Target, a DUF424 domain-containing protein from the TACK group of archaea: MNSWIRGKDLLVAVCDADILGKTFREGRLKIEVKESFYGGKLVSLEEALAALKEASIGNIVGKEIVKSAIEEGIIHKDAVIWIGGQPHAQFIKMFYW

Starting antibody Fv: VH: EVQLVESGGGLVQPGGSLRLSCAASGFESKYGRIHWVRQAPGKGLEWVASIDLWNGIPSYADSVKGRFTISADTSKNTAYLQMNSLRAEDTAVYYCARTNLIPPGLYVPDEEKYYWGQGTLVTVSS VL: DIQMTQSPSSLSASVGDRVTITCRASQSISDDFAWYQQKPGKAPKLLIYSVSNLQSGVPSRFSGSRSGTDFTLTISSLQPEDFATYYCQQFDVFFQLTFGQGTKVEIK

Computed backbone of the complex, before any changes:
């Protein structure tokens, strides 16, 4: 799990531990689970979900974290992209404008 | 066969509004990002706004935040830039660009990563 | 915010010269980094993506490299068609793009 702060925005990036550093392909598409973006701290599923609930921007890859994020209402299932057997989703929380 | 065509540029007074269109054709993938990049006369390239074609998530440069709105109509393969409260410093050629790279994570074929339109001129002048 | 400082702002060179252009990022960034060529009155053309990968149809005299936060475009033997303005570009993790200020390569 990694995080970044820019002004009021908190970005949290999470992937399942077993896919970190791997690339998944389907036809002409690929997902790269880069350590520079998804790496950082190894955390529990509960800790990752708590961080995603605090995030203004979330980026997640992997069957376990995506399934749990759907169950927690963090993302909608229709926002999920499946490439090479791995799900990916992003979200933004809108607070005013 | 891959083509991006900008339209909607023209002359507008300060404080006015203008809507740019970017019509895309020849793209097989529904994934990617559309970008608006502008270039003032004799100046360098400046990123303006982007939109993710899959999830609709926009991003904006600080210089246009609150004044410009990017949108996409995937059924028409078209992105839009609604420009409000225009200023003289918004005068530029506006390029539409498409990347098949969605940083971070999702990619499409390398040979289709970056495409640019021909540009449309916006002049903001009294 | 990540700033890209491109240098030099201009250079004069002869056909056959080795040309080096540098961009420095204000902080560490990903490998989502590209180089563009632009000729007057034309849209920018991608040369290098992901730091060092040549775009299809770009001559092998162009190369890109990275050392920490310093990114380099090299033209090993300058050709007449290479006189243009060059821009570096990166994506940040907040989905923003940043361009360098550009380097104009002129005939000596």
């Amino acid at each position: 799990m990694n995080s970044w702060i820019r002004g009021k925005d908190l970005l949290v990036a999470v992937c399942d531990a077993d896919i970190l550093g791997k690339t998944f392909r389907e036809g002409r598409l690929k997902i790269e689970v880069k350590e520079s973006f998804y790496g950082g701290k190894l955390v529990s599923l509960e800790e990752a979900l708590a961080a995603l609930k605090e995030a203004s921007i979330g980026n997640i890859v992997g069957k376990e974290i995506v399934k749990s994020a759907i169950e927690e209402g963090i993302i909608h299932k229709d926002a999920v992209i499946w490439i090479g057997g791995q799900p990916h989703a992003q979200f933004i929380k809108m607070f005013y404008w | 066969e891959v083509q991006l065509v900008e339209s909607g540029g023209g002359l507008v007074q300060p404080g006015g509004s203008l809507r740019l269109s970017c019509a895309a054709s020849g793209f097989e993938s529904k994934y990617g990002r559309i970008h608006w990049v502008r270039q003032a006369p004799g100046k360098g390239l400046e990123w303006v706004a982007s939109i993710d074609l899959w999830n609709g998530i926009p991003s904006y440069a600080d210089s246009v935040k609150g004044r410009f709105t990017i949108s996409a109509d995937t059924s028409k393969n078209t992105a839009y830039l609604q420009m409000n409260s225009l200023r003289a410093e918004d005068t530029a050629v506006y390029y539409c660009a498409r990347t098949n790279l969605i940083p971070p994570g999702l990619y499409v074929p390398d040979e289709e990563k970056y495409y640019w339109g021909q540009g449309t001129l916006v002049t903001v002048s009294s | 915010d990540i700033q890209m400082t491109q240098s030099p702002s201009s250079l004069s060179a002869s056909v056959g010269d080795r040309v080096t252009i540098t961009c420095r990022a204000s902080q560490s960034i990903s490998d989502d980094f590209a180089w563009y060529q632009q000729k007057p009155g034309k849209a920018p053309k991608l040369l290098i993506y992901s730091v060092s990968n040549l775009q299809s149809g770009v001559p092998s005299r162009f190369s890109g490299s990275r050392s920490g936060t310093d990114f380099t475009l090299t033209i090993s033997s300058l050709q007449p068609e290479d006189f243009a303005t060059y821009y570096c570009q990166q994506f940040d993790v907040f989905f923003q793009l940043t361009f360098g200020q550009g380097t104009k390569v002129e005939i000596k």

The site lay mostly on the target's strands, where hydrophobic residues such as L11, I57, I81 and I92 mixed with charged ones such as R6, R25, K30 and E32. Nearby loops and helices contributed R28, K34, F37 and A79. Residues are numbered sequentially along each chain, and the antibody's are marked VH or VL.

Every structure and binding effect described here was predicted by computation, not measured. Each mutant was built on the incumbent, the best design up to that point, and compared with it. The starting Fv had no reliably modelled position on the target.

## Mutant 1: VH I57V and P103S

Together, VH I57V in CDR-H2 and VH P103S in CDR-H3 were expected to enhance affinity. The Fv now took up a defined pose, with VH V57 resting against target I92 and the hydroxyl of VH S103 hydrogen-bonding to target Q90, something a proline side chain cannot do. Neither replacement was tested alone, so the credit belonged to the pair. Both were carried forward.

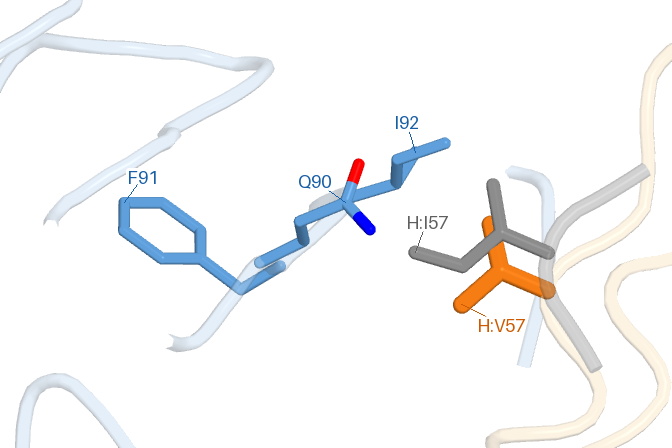
VH I57V beside target Q90, F91 and I92, with the old side chain gray, the new one orange and the target's residues blue. Here and below, any dashes link polar atoms that lie close in one sampled model; only those that persist from model to model count as bonds in the text.

## Mutant 2: VH D110V

The CDR-H3 replacement VH D110V ranked worse. The aspartate had only grazed target R28, and valine made no lasting contact. A negative charge near that arginine may have been useful even without a salt bridge.

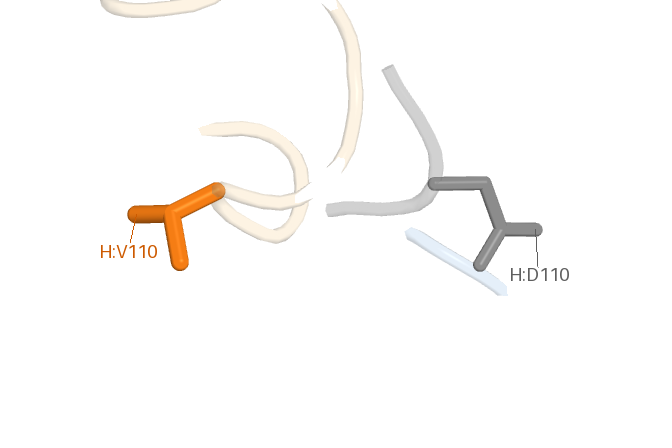
VH D110V, with the old binder laid onto the new pose and no target residue close enough to be drawn.

## Mutant 3: VH Y31G

VH Y31G, in CDR-H1, was expected to hurt binding. The tyrosine had lain against target L29 and I81, and with glycine the pose became uncertain. Removing the ring probably left these hydrophobic side chains without a partner.

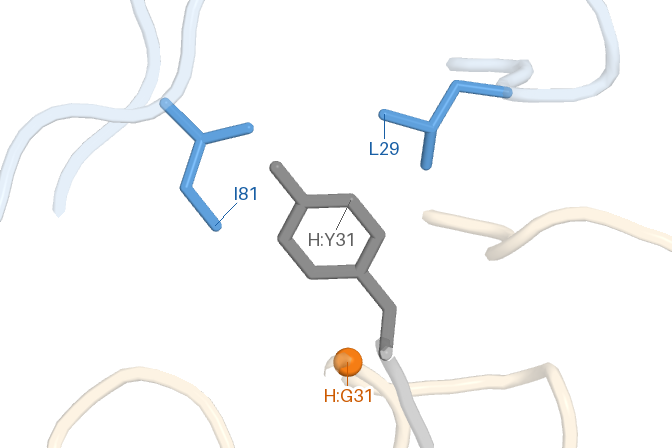
VH Y31G with target L29 and I81.

## Mutant 4: VH Y107W

With VH Y107W in CDR-H3, the modelled interface deteriorated. Tyrosine had paired its backbone with that of target K30, packed against K30 and E32, and made further hydrogen bonds to both. Tryptophan preserved the backbone pairing and the packing but lost those further bonds, suggesting that a larger ring could not make up for the missing hydroxyl.

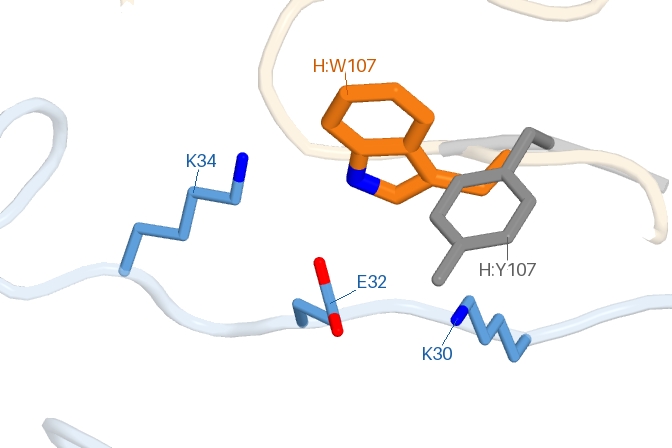
VH Y107W with target K30, E32 and K34.

## Mutant 5: VL F95P

VL F95P, in CDR-L3, was expected to reduce affinity sharply. Phenylalanine had pressed against target I57 and Q90, whereas the mutant could not be placed reliably. Proline both removes the aromatic surface and restricts the backbone, and either effect could have disturbed the loop's fit.

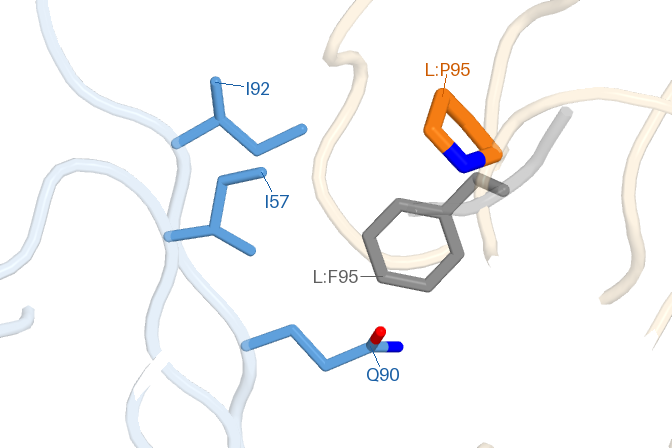
VL F95P, laid onto the earlier design's pose, with target I57, Q90 and I92.

## Mutant 6: VH S103F and Y107I

Combining VH S103F and Y107I in CDR-H3 made the Fv less likely to bind, by the model, and left its pose unresolved. The serine had hydrogen-bonded to target Q90, and the tyrosine to target K30 and E32. Neither new side chain can form such bonds, a plausible cause, although the two effects could not be separated.

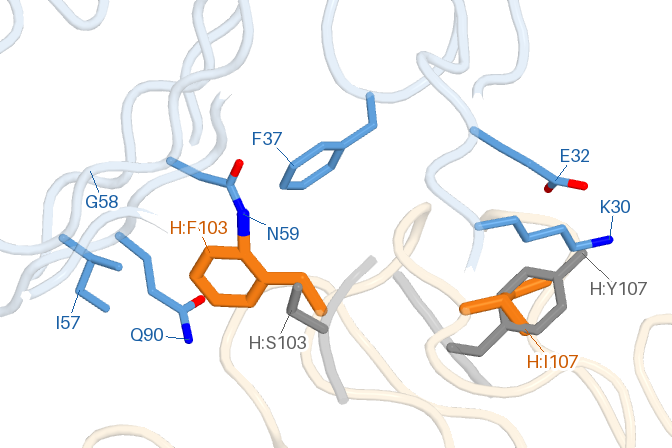
VH Y107I and S103F with target K30, E32, F37, I57, G58, N59 and Q90.

## Mutant 7: VH Y107R

VH Y107R ranked below the incumbent, and no dependable pose emerged. Arginine can donate hydrogen bonds and might have paired with target E32, but it also brought positive charge toward target K30 and K34. Alongside the tryptophan result, this suggested a preference for tyrosine's combination of a neutral ring and a hydroxyl.

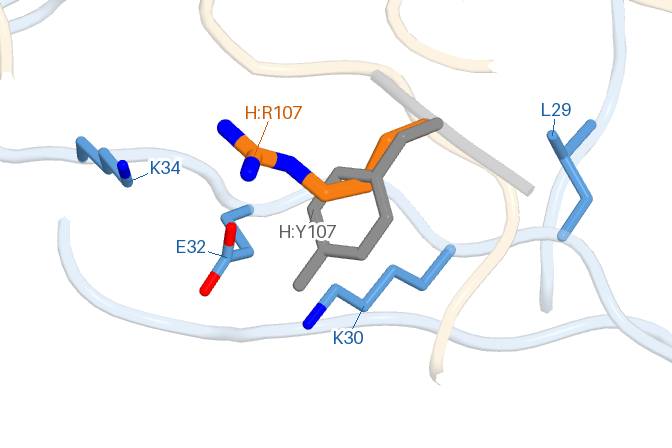
VH Y107R with target L29, K30, E32 and K34.

## Mutant 8: VL F95H

VL F95H was expected to hurt, though less severely than proline had. The phenylalanine's packing against target I57 and Q90 again gave way to an uncertain pose. Histidine is aromatic but smaller and more polar, so both replacements pointed to a need for a substantial hydrophobic side chain here.

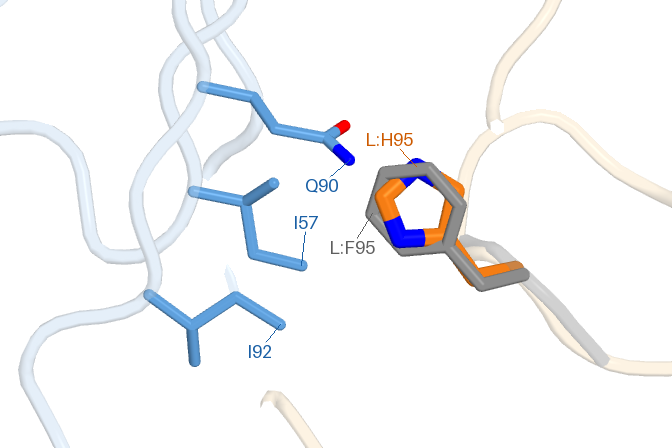
VL F95H with target I57, Q90 and I92.

## Mutant 9: VH P109E

The modelled interface improved greatly with VH P109E in CDR-H3. Proline had merely leaned on target K30. Glutamate kept that contact, packed against target R25 and formed a salt bridge with it, and made hydrogen bonds to target R28, including one between the backbones.

The likely benefit was twofold: an acidic side chain suited this basic patch, and replacing proline freed a backbone NH for bonding. This mutant became the incumbent.

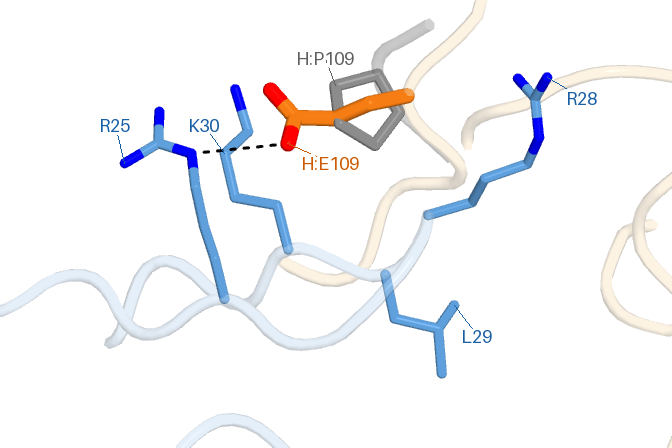
VH P109E with target R25, R28, L29 and K30.

## Mutant 10: VH G105D

VH G105D, also in CDR-H3, was expected to cause a large drop in affinity. Aspartate retained glycine's backbone bond to target E32, packed against target F37 and Y38, and hydrogen-bonded to Y38. Its neighbours shifted too: VH L106 settled against target I31, and VH Y107 bonded to target K30 instead of K34. However, VH P104 lost its packing on target F37, and VH W54 its packing on target V80.

The added side chain may have crowded the loop while placing a negative charge near E32. New contacts at one position did not guarantee a better interface.

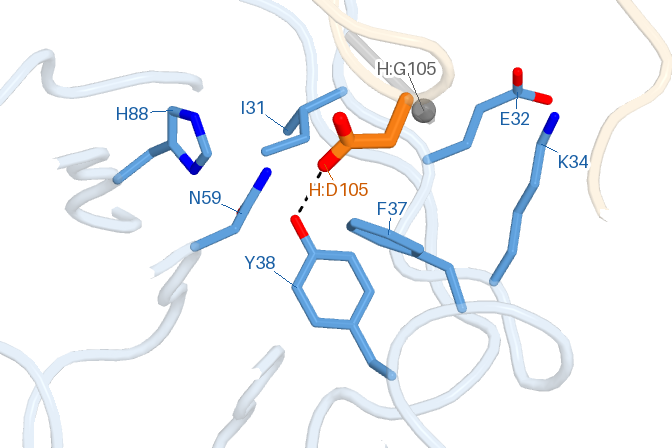
VH G105D with target I31, E32, K34, F37, Y38, N59 and H88.

## Mutant 11: VH V108I and VL Q96R

Pairing VH V108I in CDR-H3 with VL Q96R in CDR-L3 left predicted affinity about the same. Isoleucine, like valine, only brushed target R28 and L29. VL R96 exchanged glutamine's hydrogen bond to target R6 for packing, which brought like charges together. Meanwhile, VH D62 gained a salt bridge to R6, and VH D110 a backbone hydrogen bond to R28. Gains and costs may have cancelled, and neither replacement was kept from this mutant.

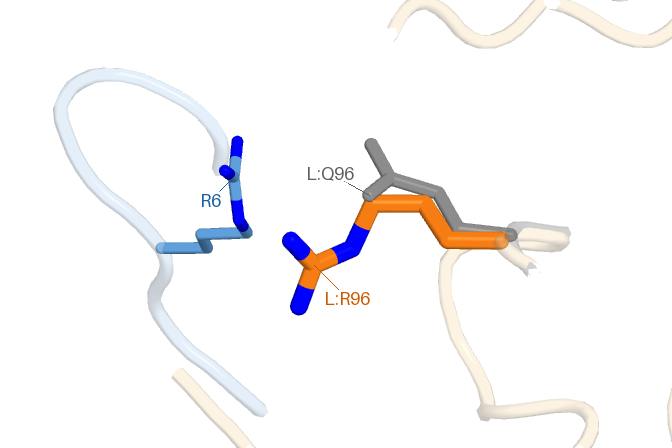
VL Q96R with target R6.

## Mutant 12: VH L106N

The CDR-H3 replacement VH L106N ranked far worse. Leucine had loosely touched target L29, K30, I31, I83 and H88. Asparagine packed on I31 and hydrogen-bonded to H88, but VH W54 lost contact with target V80, and VH Y107 its bond to target K34. A polar amide was probably a poor match for these largely hydrophobic surroundings, despite its new bond.

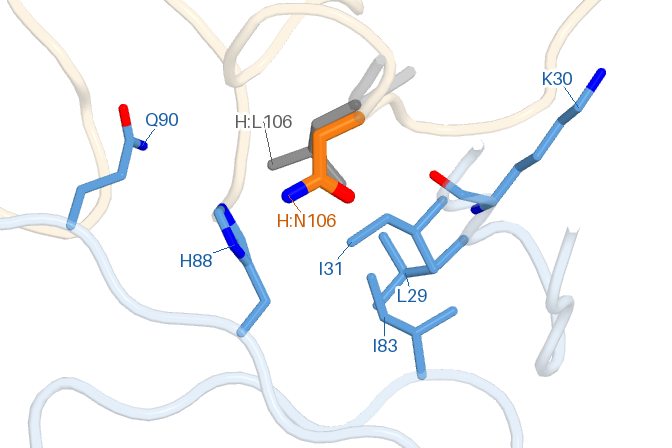
VH L106N with target L29, K30, I31, I83, H88 and Q90.

## Mutant 13: VH W54H

VH W54H, in CDR-H2, made little difference to the ranking. Tryptophan had covered target A79, V80 and I81, while the smaller histidine packed only on I81. A new hydrogen bond from VH D52 to target Q90 and a salt bridge from VH K65 to target D9 may have compensated. The incumbent kept its tryptophan.

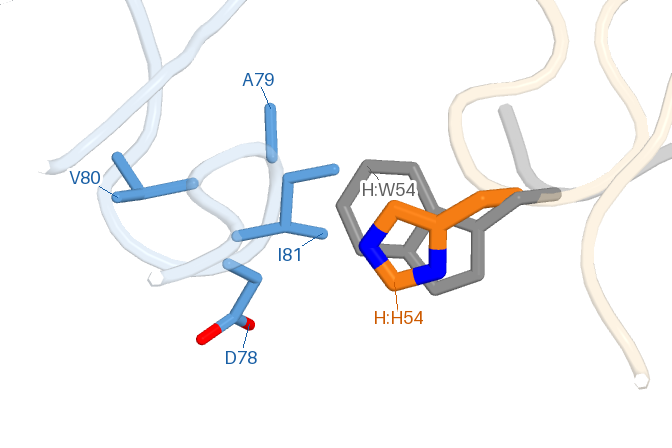
VH W54H with target D78, A79, V80 and I81.

## Mutant 14: VH L106A and VL F94W

An Fv carrying VH L106A and the CDR-L3 replacement VL F94W was less likely to bind, by the model. Alanine packed on target I31. Tryptophan kept phenylalanine's contacts with target W4, I5, R6, D9, L11 and I57, and reached L10 as well.

Elsewhere, VH S103, Y107 and V108 gained contacts with target H88, K30 and R28, respectively. Against that, VH W54 came away from target A79, and target K34 lost its bonds to VH Y107 and VL D32. Shrinking the leucine could have left hydrophobic space unfilled, but neither replacement could be blamed alone.

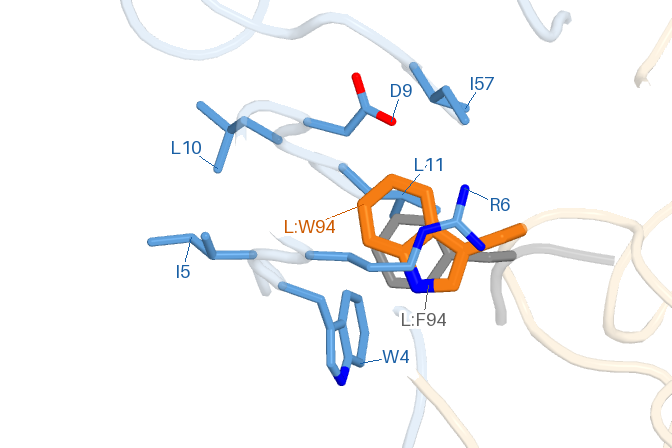
VL F94W with target W4, I5, R6, D9, L10, L11 and I57.

## Mutant 15: VH N55S

Predicted binding was essentially unchanged by VH N55S in CDR-H2. Both side chains made only marginal contact with target Q90. VH D52 gained a hydrogen bond to Q90, VH K65 a salt bridge to target D9, and VH L106 packing on target I31, while the salt bridge between VL D32 and target K34 disappeared. The incumbent stayed.

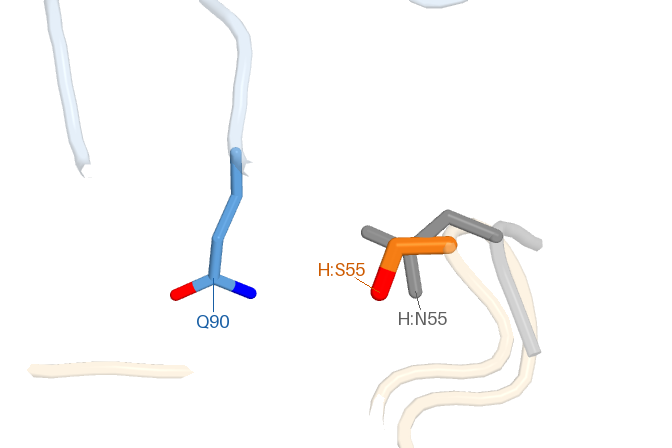
VH N55S with target Q90.

## Mutant 16: VH P58M and VL Q96R

VH P58M in CDR-H2, together with VL Q96R, was expected to help. Methionine, like proline, scarcely reached target I92. As before, VL R96 gave up the hydrogen bond to target R6 and packed against it, and the framework residue VH D62 formed a salt bridge to R6, perhaps easing the repulsion.

Those changes around R6 had also appeared in mutant 11 without a net gain, so the contacts did not explain the improvement. Both replacements entered the incumbent.

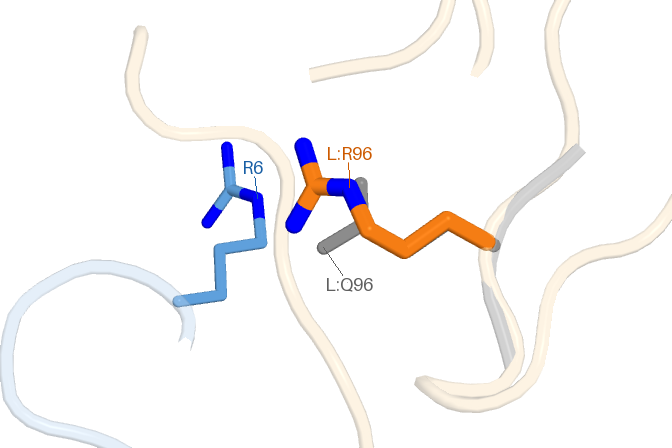
VL Q96R with target R6.

## Mutant 17: VH N55S

Made on this new incumbent, VH N55S ranked better and was kept. Serine still only skirted target Q90, but neighbouring VH W54 gained a hydrogen bond to the backbone of target A79. VH L106 also packed on target I31, and VL F95 on target L11. The smaller residue may have let CDR-H2 settle differently. Since the same replacement had been neutral earlier, its benefit appeared to depend on the surrounding sequence.

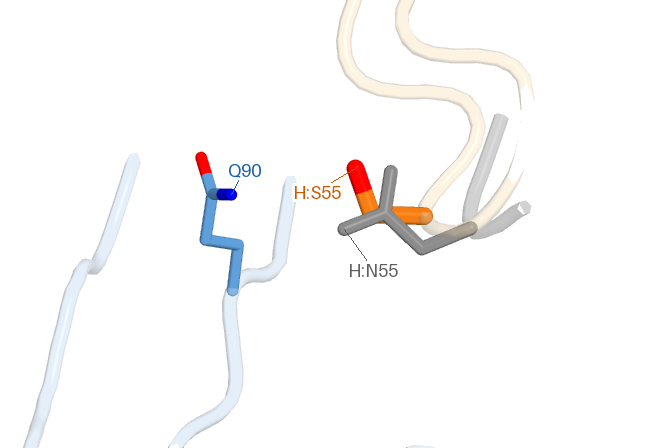
VH N55S with target Q90.

## The resulting design and what the target favors

Best design overall: VH: EVQLVESGGGLVQPGGSLRLSCAASGFESKYGRIHWVRQAPGKGLEWVASIDLWSGVMSYADSVKGRFTISADTSKNTAYLQMNSLRAEDTAVYYCARTNLISPGLYVEDEEKYYWGQGTLVTVSS VL: DIQMTQSPSSLSASVGDRVTITCRASQSISDDFAWYQQKPGKAPKLLIYSVSNLQSGVPSRFSGSRSGTDFTLTISSLQPEDFATYYCQQFDVFFRLTFGQGTKVEIK

This Fv carried VH N55S, I57V, P58M, P103S and P109E, plus VL Q96R. It ranked far above the start, and its interface was predicted with confidence.

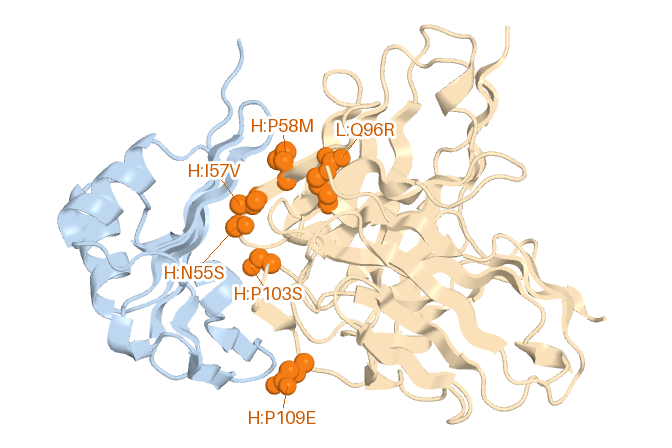
The whole final complex, with the target pale blue, the binder pale orange and the side chains that differ from the start shown as orange spheres.

The predictions favored a CDR-H3 that ran along the target's backbone, with VH G105, Y107 and E109 bonding to target E32, K30 and R28. They preferred glycine at VH 105, hydrophobic leucine at 106, tyrosine at 107 and glutamate at 109, where it bridged to target R25 and K30. Acidic partners for the target's basic residues recurred, though most were not tested directly: VH E28 met R28, VL D32 met K34, and VH D62 and VL D1 met R6.

Hydrophobic packing supplied much of the remaining modelled interface. VH Y31 covered target L29 and I81, VH V57 lay against Q90, F91 and I92, VL F94 spread across the surface around W4 and L11, and VL F95 rested on L11 and I57. VH 54 tolerated histidine as well as tryptophan.

The predictions argued against removing the hydrophobic rings at VH 31 and VL 95, replacing VH Y107, exchanging the acid at VH 110 for valine, or putting aspartate at VH 105 or asparagine at VH 106, even when such a replacement offered a new hydrogen bond.